Interviewer: The target is a PqqD family protein from Xanthomonadales: MTASATKITLASRVRPSASALIQPTGDEAIVLDITGERYYGLNEVGARLWALLISNPLLEDAHHRLLDEYTVTASDLERDLITIVDHLAEAGLVSVD

The starting minibinder is: SIFEFLLEDIGYFSFDAVREYIREEYPEKAEEDIKALDEVEKFMKELKKKHKNSIYMFEFEFYKNENGNLLMRILKLILPER

The two are predicted to dock like this:
Amino acid sequence: MTASATKITLASRVRPSASALIQPTGDEAIVLDITGERYYGLNEVGARLWALLISNPLLEDAHHRLLDEYTVTASDLERDLITIVDHLAEAGLVSVD
Amino acid sequence: SIFEFLLEDIGYFSFDAVREYIREEYPEKAEEDIKALDEVEKFMKELKKKHKNSIYMFEFEFYKNENGNLLMRILKLILPER
Repeated sequence: MTASATKITLASRVRPSASALIQPTGDEAIVLDITGERYYGLNEVGARLWALLISNPLLEDAHHRLLDEYTVTASDLERDLITIVDHLAEAGLVSVD
Repeated sequence: SIFEFLLEDIGYFSFDAVREYIREEYPEKAEEDIKALDEVEKFMKELKKKHKNSIYMFEFEFYKNENGNLLMRILKLILPER
């Protein structure tokens, strides 16, 4: 049991929380946390990440898909993903295995 | 909240669909509620201009000021480190 080891890597599995309701708005999204009555905005790439994680929680696969879809270096995207997933988990919007 | 209402009654939404709904169902207060939505939409558009092809998020809330007007404020903003 690694109860305190919460380091996010591309090998992490990330699942959107059942308490997080997503509402698309154009190509972006608003997320509502029904347990805390909190509102969050995600940009286009963030909304796409959320959709990818719904169908496949492996962050490495989302990284691969997003590289094909957006003009960004692999290292920049990896850093962005790790940062964003860490904050989403801190807010309770996703869980990390 | 407006977004909870949209989830329960409409299913999918856009800012324009929410505006039309508010104007038709709550005409007396529509302008104030629409102003709060306009602030969220404006903020998202400004971020989009600055941070293309990156991932960002923000936390916000709606609140009522001392005059009872519905307003929005940003609580937290997470941007990429580059």

Designer: All structures and binding outcomes here are predictions from modeled interfaces, not measurements.

Interviewer: What happens with valine in place of the binder's Phe15, asparagine in place of Ile55 and isoleucine in place of Phe60?

Designer: The variant is predicted to bind far worse, so the starting design stays. Loop residue Ile55 originally rests against the target's Val45, Asp80, Leu81 and Ile84. Polar asparagine probably suits that largely hydrophobic patch poorly, but no reliable complex emerges, and the mutations cannot be separated.

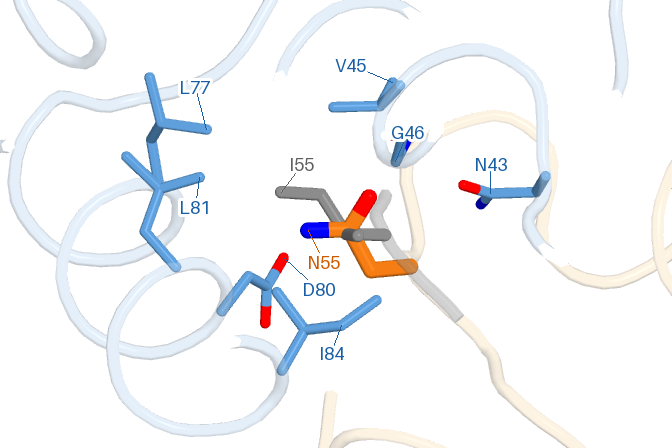
Asparagine (orange) in place of Ile55 (gray), with target Val45, Leu81 and Ile84 (blue). Here and below, any dashes link polar atoms that lie close in one sampled model; the description keeps to bonds found in a majority of the models.

Interviewer: And tryptophan in place of both Phe3 and Val40, with isoleucine in place of Phe62?

Designer: That is predicted to be neutral and is not kept. Trp3, in the first helix, adds target Leu32 to the existing Tyr39 contact, and Ile62 still meets that tyrosine. Position 40 has no steady partner either way.

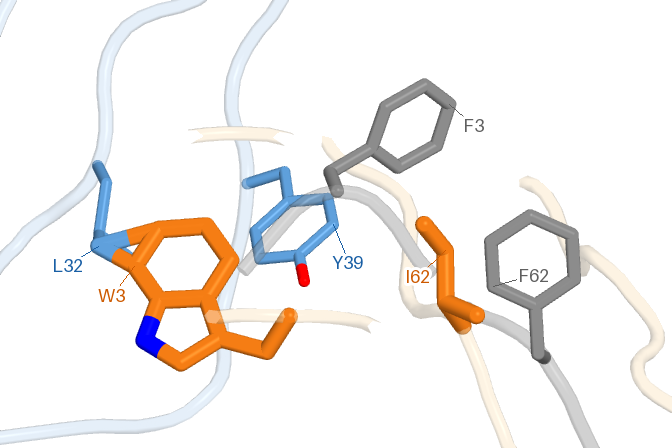
Tryptophan in place of Phe3 and isoleucine in place of Phe62 near target Leu32 and Tyr39, with the old binder overlaid on the new pose.

Interviewer: What about lysine in place of Glu4?

Designer: It is predicted to be beneficial and becomes the running best. Neither side chain steadily touches the target from this first-helix position, so direct contacts don't explain the gain. The charge reversal might act at longer range.

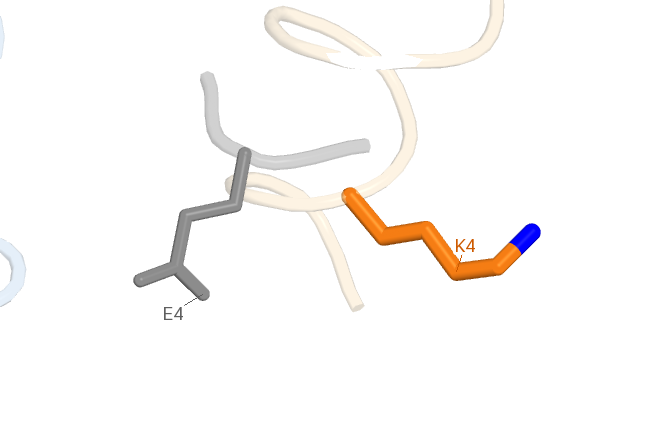
Lysine in place of Glu4, with the old binder overlaid on the new pose and no target residue close enough to draw.

Interviewer: Tryptophan in place of Leu6, histidine in place of Ile55 and glutamine in place of Phe58?

Designer: The predicted effect is strongly negative. In the running best, Leu6 touches target Tyr39, Ile55 occupies the hydrophobic patch, and Phe58, in the first strand, pairs backbones with target Gly41. Any of these could be disturbed, but the variant cannot be placed confidently.

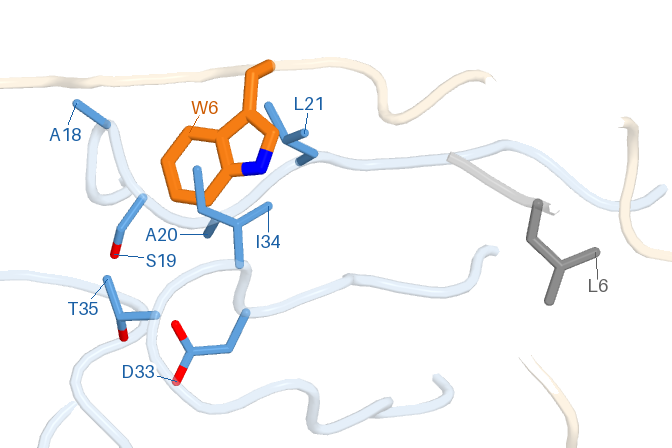
Tryptophan in place of Leu6, overlaid on the earlier pose near target Leu21, Asp33 and Ile34.

Interviewer: How does valine in place of Glu59 fare?

Designer: It is predicted to bind worse. This strand position keeps its contact with target Tyr40 and adds Arg38, while binder Phe3 loses target Glu37. Glutamate may better complement the positive arginine, with which it forms a salt bridge in the starting design.

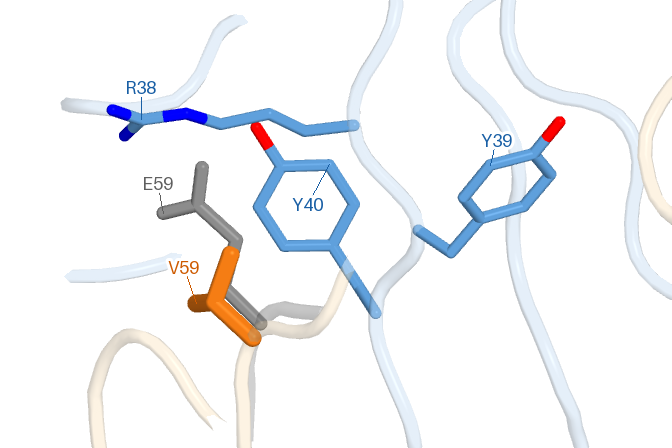
Valine in place of Glu59, beside target Arg38 and Tyr40.

Interviewer: Glycine in place of Ile55, isoleucine in place of Leu75 and lysine in place of Arg82?

Designer: Together they are predicted to be severely damaging, with no dependable pose. Beforehand, Arg82 forms salt bridges with target Asp76 and Asp80, while Leu75 has no steady contact. Glycine leaves no side chain for the hydrophobic patch, a plausible but unisolated cause.

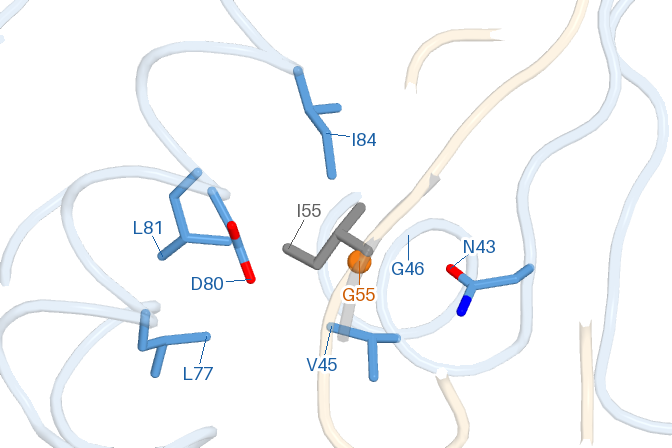
Glycine in place of Ile55, with target Val45, Leu81 and Ile84.

Interviewer: What of leucine in place of Phe3, arginine in place of Lys52 and tyrosine in place of Glu59?

Designer: This variant is predicted to bind much worse. Phe3 lies against target Leu32, Glu37 and Tyr39, whereas leucine only grazes Tyr39, and binder Leu7 loses its packing too. Tyr59 retains target Tyr40, and Arg52 has no steady partner. A loosened first helix may contribute.

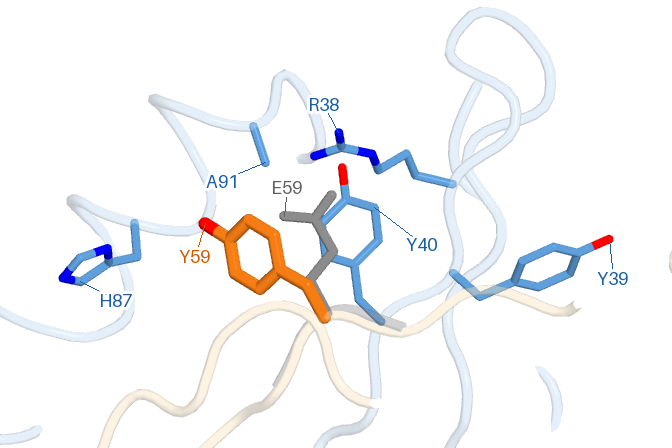
Tyrosine in place of Glu59, near target Arg38, Tyr40 and His87.

Interviewer: Glutamate in place of Ile2, arginine in place of Phe60 and alanine in place of Leu75?

Designer: That is predicted to be highly deleterious. Of the original residues, only Phe60 is well engaged, nestling against target Ile30, Tyr39 and Tyr40 and pairing backbones with Tyr39. Burying a charge there could be costly, though there is no trustworthy complex to inspect.

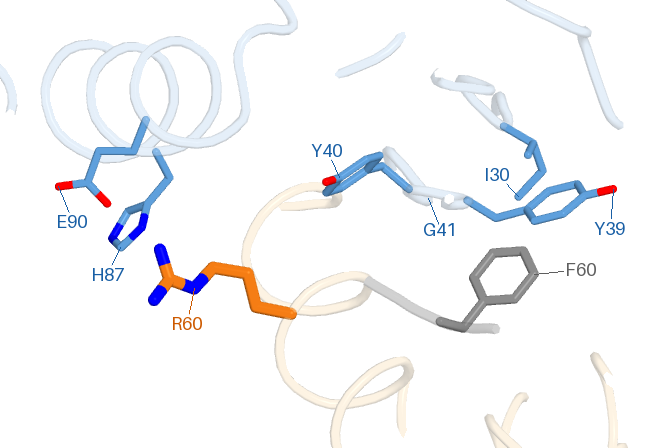
Arginine in place of Phe60, overlaid on the earlier pose near target Ile30, Tyr39 and Tyr40.

Interviewer: And leucine in place of Ile78?

Designer: The predicted effect is negative. From the second strand, isoleucine reaches target Ile84 and His87, while leucine keeps only His87. Since the two are the same size, the position of the branch seems to matter.

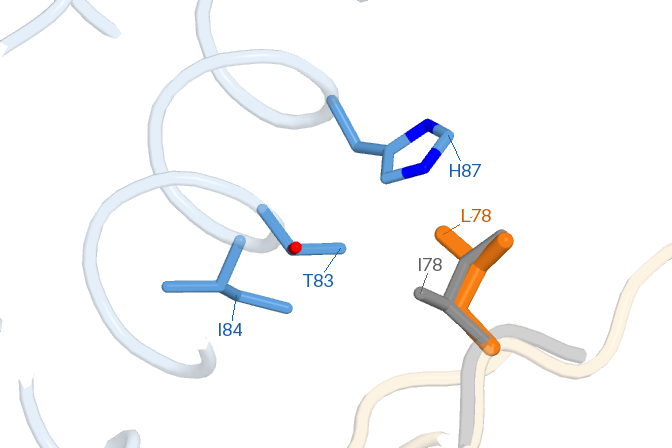
Leucine in place of Ile78, beside target Ile84 and His87.

Interviewer: What does histidine in place of Tyr56 do?

Designer: It is predicted to be damaging. This loop position keeps its backbone hydrogen bonds to target Asn43, and histidine adds another bond there, but tyrosine's bond to target Glu28 disappears. The shorter reach may be the drawback.

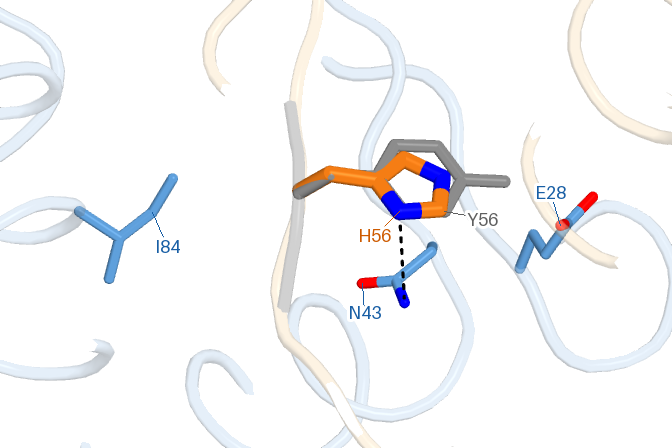
Histidine in place of Tyr56, with target Glu28 and Asn43.

Interviewer: Isoleucine in place of Phe3, valine in place of Leu7 and lysine in place of Glu59?

Designer: The combination is predicted to be tolerated, leaving the running best unchanged. Both helix positions lose target Leu32 but retain their other partners. Lys59 touches target Tyr40 and Arg38, bringing like charges together. The contacts don't explain the lack of a net penalty, but an acid at 59 appears dispensable here.

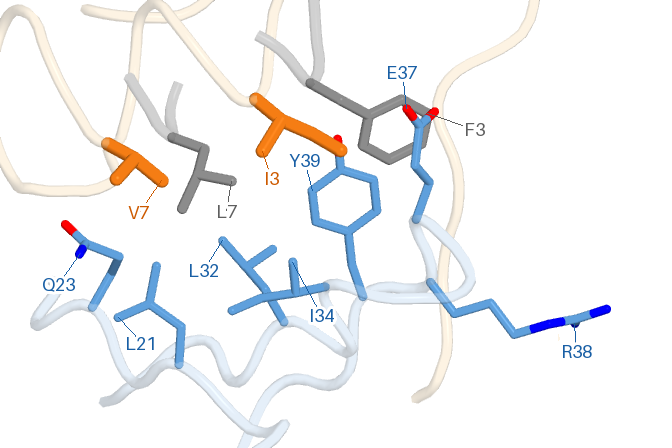
Isoleucine in place of Phe3 and valine in place of Leu7, near target Leu21, Leu32 and Tyr39.

Interviewer: How about methionine in place of His51, lysine in place of Phe58 and tyrosine in place of Phe60?

Designer: The predicted effect is sharply negative, and the binding arrangement becomes uncertain. His51 only brushes target Asn43, but both phenylalanines pair with the target's strand. Adding a charge and a hydroxyl to that snug region may disrupt it.

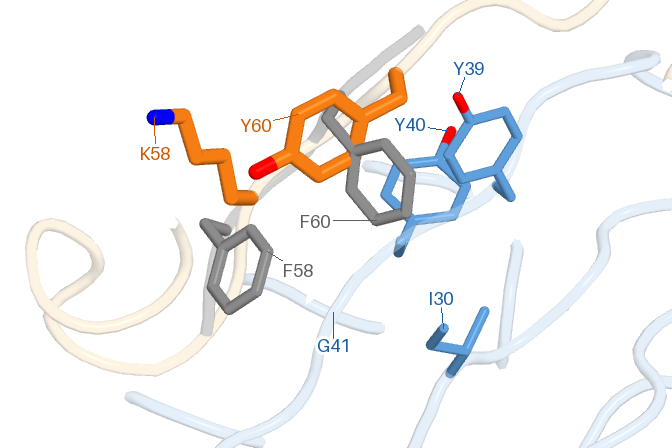
Tyrosine in place of Phe60 and lysine in place of Phe58, by target Ile30, Tyr39 and Gly41.

Interviewer: Glutamine in place of Phe62?

Designer: That mutation is predicted to be deleterious. Phenylalanine leans on target Tyr39 from the first strand, whereas glutamine makes no lasting contact. The tyrosine ring seems to favor a nonpolar neighbor.

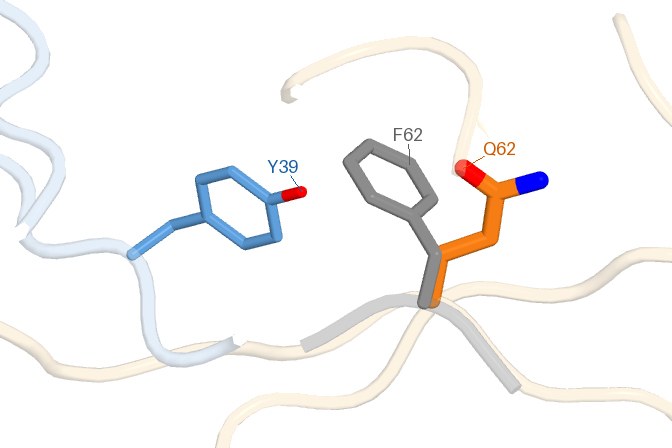
Glutamine in place of Phe62, with target Tyr39.

Interviewer: And glutamate in place of Lys4, phenylalanine in place of Leu6 and isoleucine in place of Leu7?

Designer: The variant is predicted to bind worse. Glu4 now touches target Leu32, position 6 loses target Tyr39, and position 7 trades target Leu21 for Gln23. Undoing the favorable lysine probably contributes, though the altered packing may too.

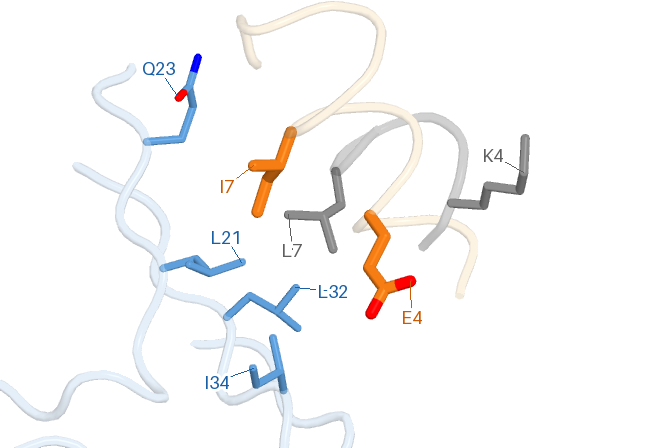
Isoleucine in place of Leu7 and glutamate in place of Lys4, near target Leu21, Gln23 and Leu32.

Interviewer: Glycine in place of Asn53, isoleucine in place of Glu59 and tyrosine in place of Pro80?

Designer: These are predicted to be very damaging. Originally, Asn53 meets target Thr71, Glu59 meets target Tyr40, and Pro80 skims target Asp80. Adding glycine and removing proline could loosen the loops, but without a credible pose that remains conjecture.

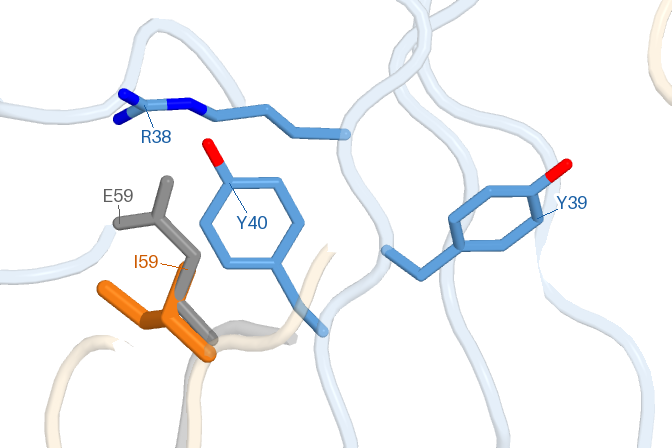
Isoleucine in place of Glu59, beside target Arg38 and Tyr40.

Interviewer: What about valine in place of Ile55, leucine in place of Phe60 and isoleucine in place of Arg82?

Designer: That set is predicted to be neutral and is not carried forward. Val55 loses target Leu81 but gains a backbone hydrogen bond to Asp80, and Leu60 preserves phenylalanine's contacts. Ile82 gives up the salt bridges. Staying hydrophobic at 55 and 60 may be what holds the interface together.

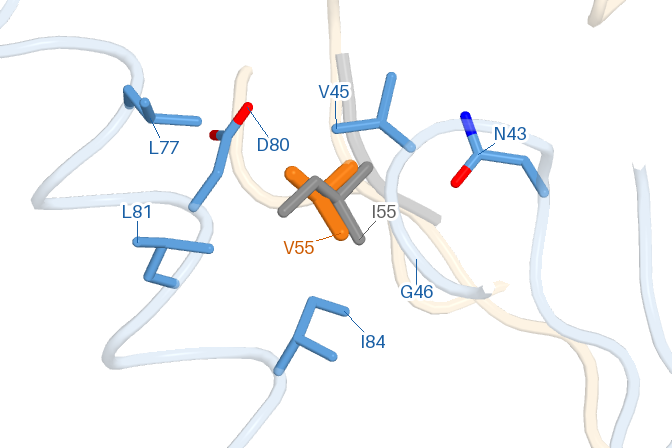
Valine in place of Ile55, with target Val45, Asp80 and Ile84.

Interviewer: Arginine in place of both Lys48 and Ser54, with methionine in place of Ile55?

Designer: This is predicted to be advantageous and becomes the running best. Arg48, in the third helix, shifts a salt bridge from target Asp27 to Glu28, which binder Tyr56 releases. Arg54 adds a bridge to target Asp80. Long, flexible Met55 keeps isoleucine's partners, reaches target Gly46 and Leu49, and bonds through its backbone to Asp80. Fuller packing and charge pairing may both help, but neither is isolated.

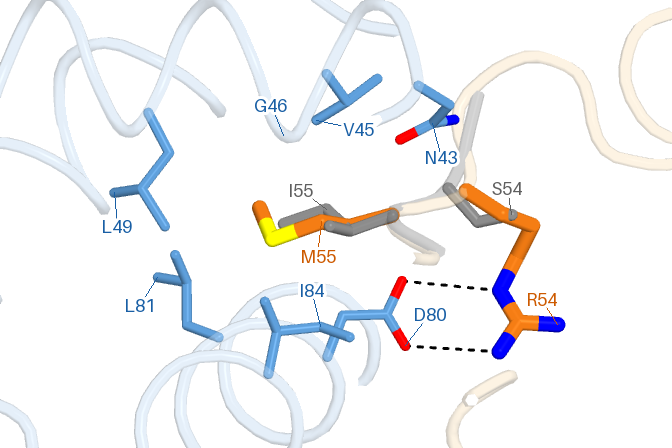
Methionine in place of Ile55 and arginine in place of Ser54, near target Val45, Leu49 and Asp80.

Interviewer: Isoleucine in place of His51, aspartate in place of Phe58 and tyrosine in place of Phe62?

Designer: That variant is predicted to bind far worse and yields no convincing complex. In the running best, Phe58 covers target Gly41, Phe62 touches target Tyr39, and His51 is peripheral. Aspartate may be a poor substitute for that nonpolar cover, although position 58 never changes alone.

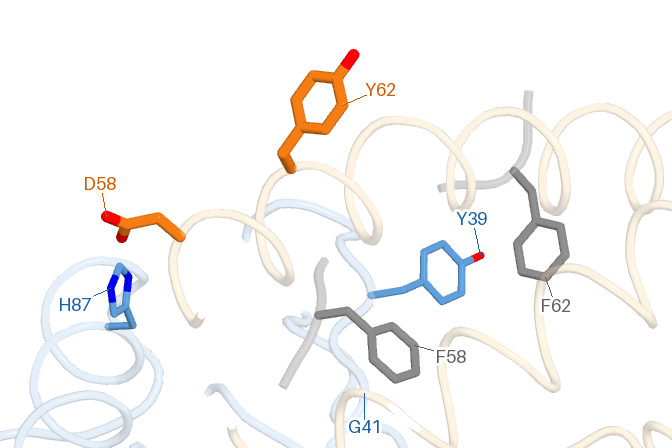
Aspartate in place of Phe58 and tyrosine in place of Phe62, overlaid on the earlier pose near target Tyr39 and Gly41.

Interviewer: Which design is best overall?

Designer: The one carrying Lys4, Arg48, Arg54 and Met55, which is predicted to bind far better than the start: SIFKFLLEDIGYFSFDAVREYIREEYPEKAEEDIKALDEVEKFMKELRKKHKNRMYMFEFEFYKNENGNLLMRILKLILPER

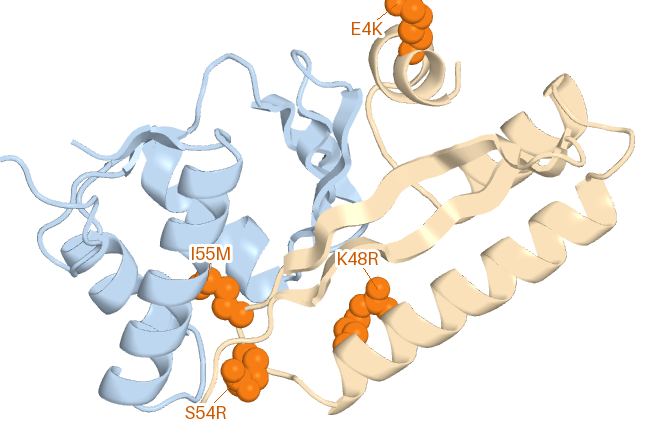
The final complex, with the target pale blue, the binder pale orange and the mutated side chains as orange spheres.

Interviewer: What does this target want from a binder?

Designer: The predictions favor backbone pairing with target Tyr39, Gly41 and Asn43, surrounded by nonpolar packing. On the binder, that means Tyr56, Phe58, hydrophobic residues at 60 and 62, and isoleucine over leucine at 78. Position 55 favors a hydrophobic side chain for the patch around target Val45 and Ile84, with methionine doing best alongside arginines facing target Glu28 and Asp80. The binder's first helix favors lysine at 4 and nonpolar residues at 3, 6 and 7.

The predictions disfavor histidine at 56, valine at 59 and glutamine at 62. They also argue against glycine at 55 and polar or charged residues at 55, 58 and 60, though that evidence comes only from combined mutations.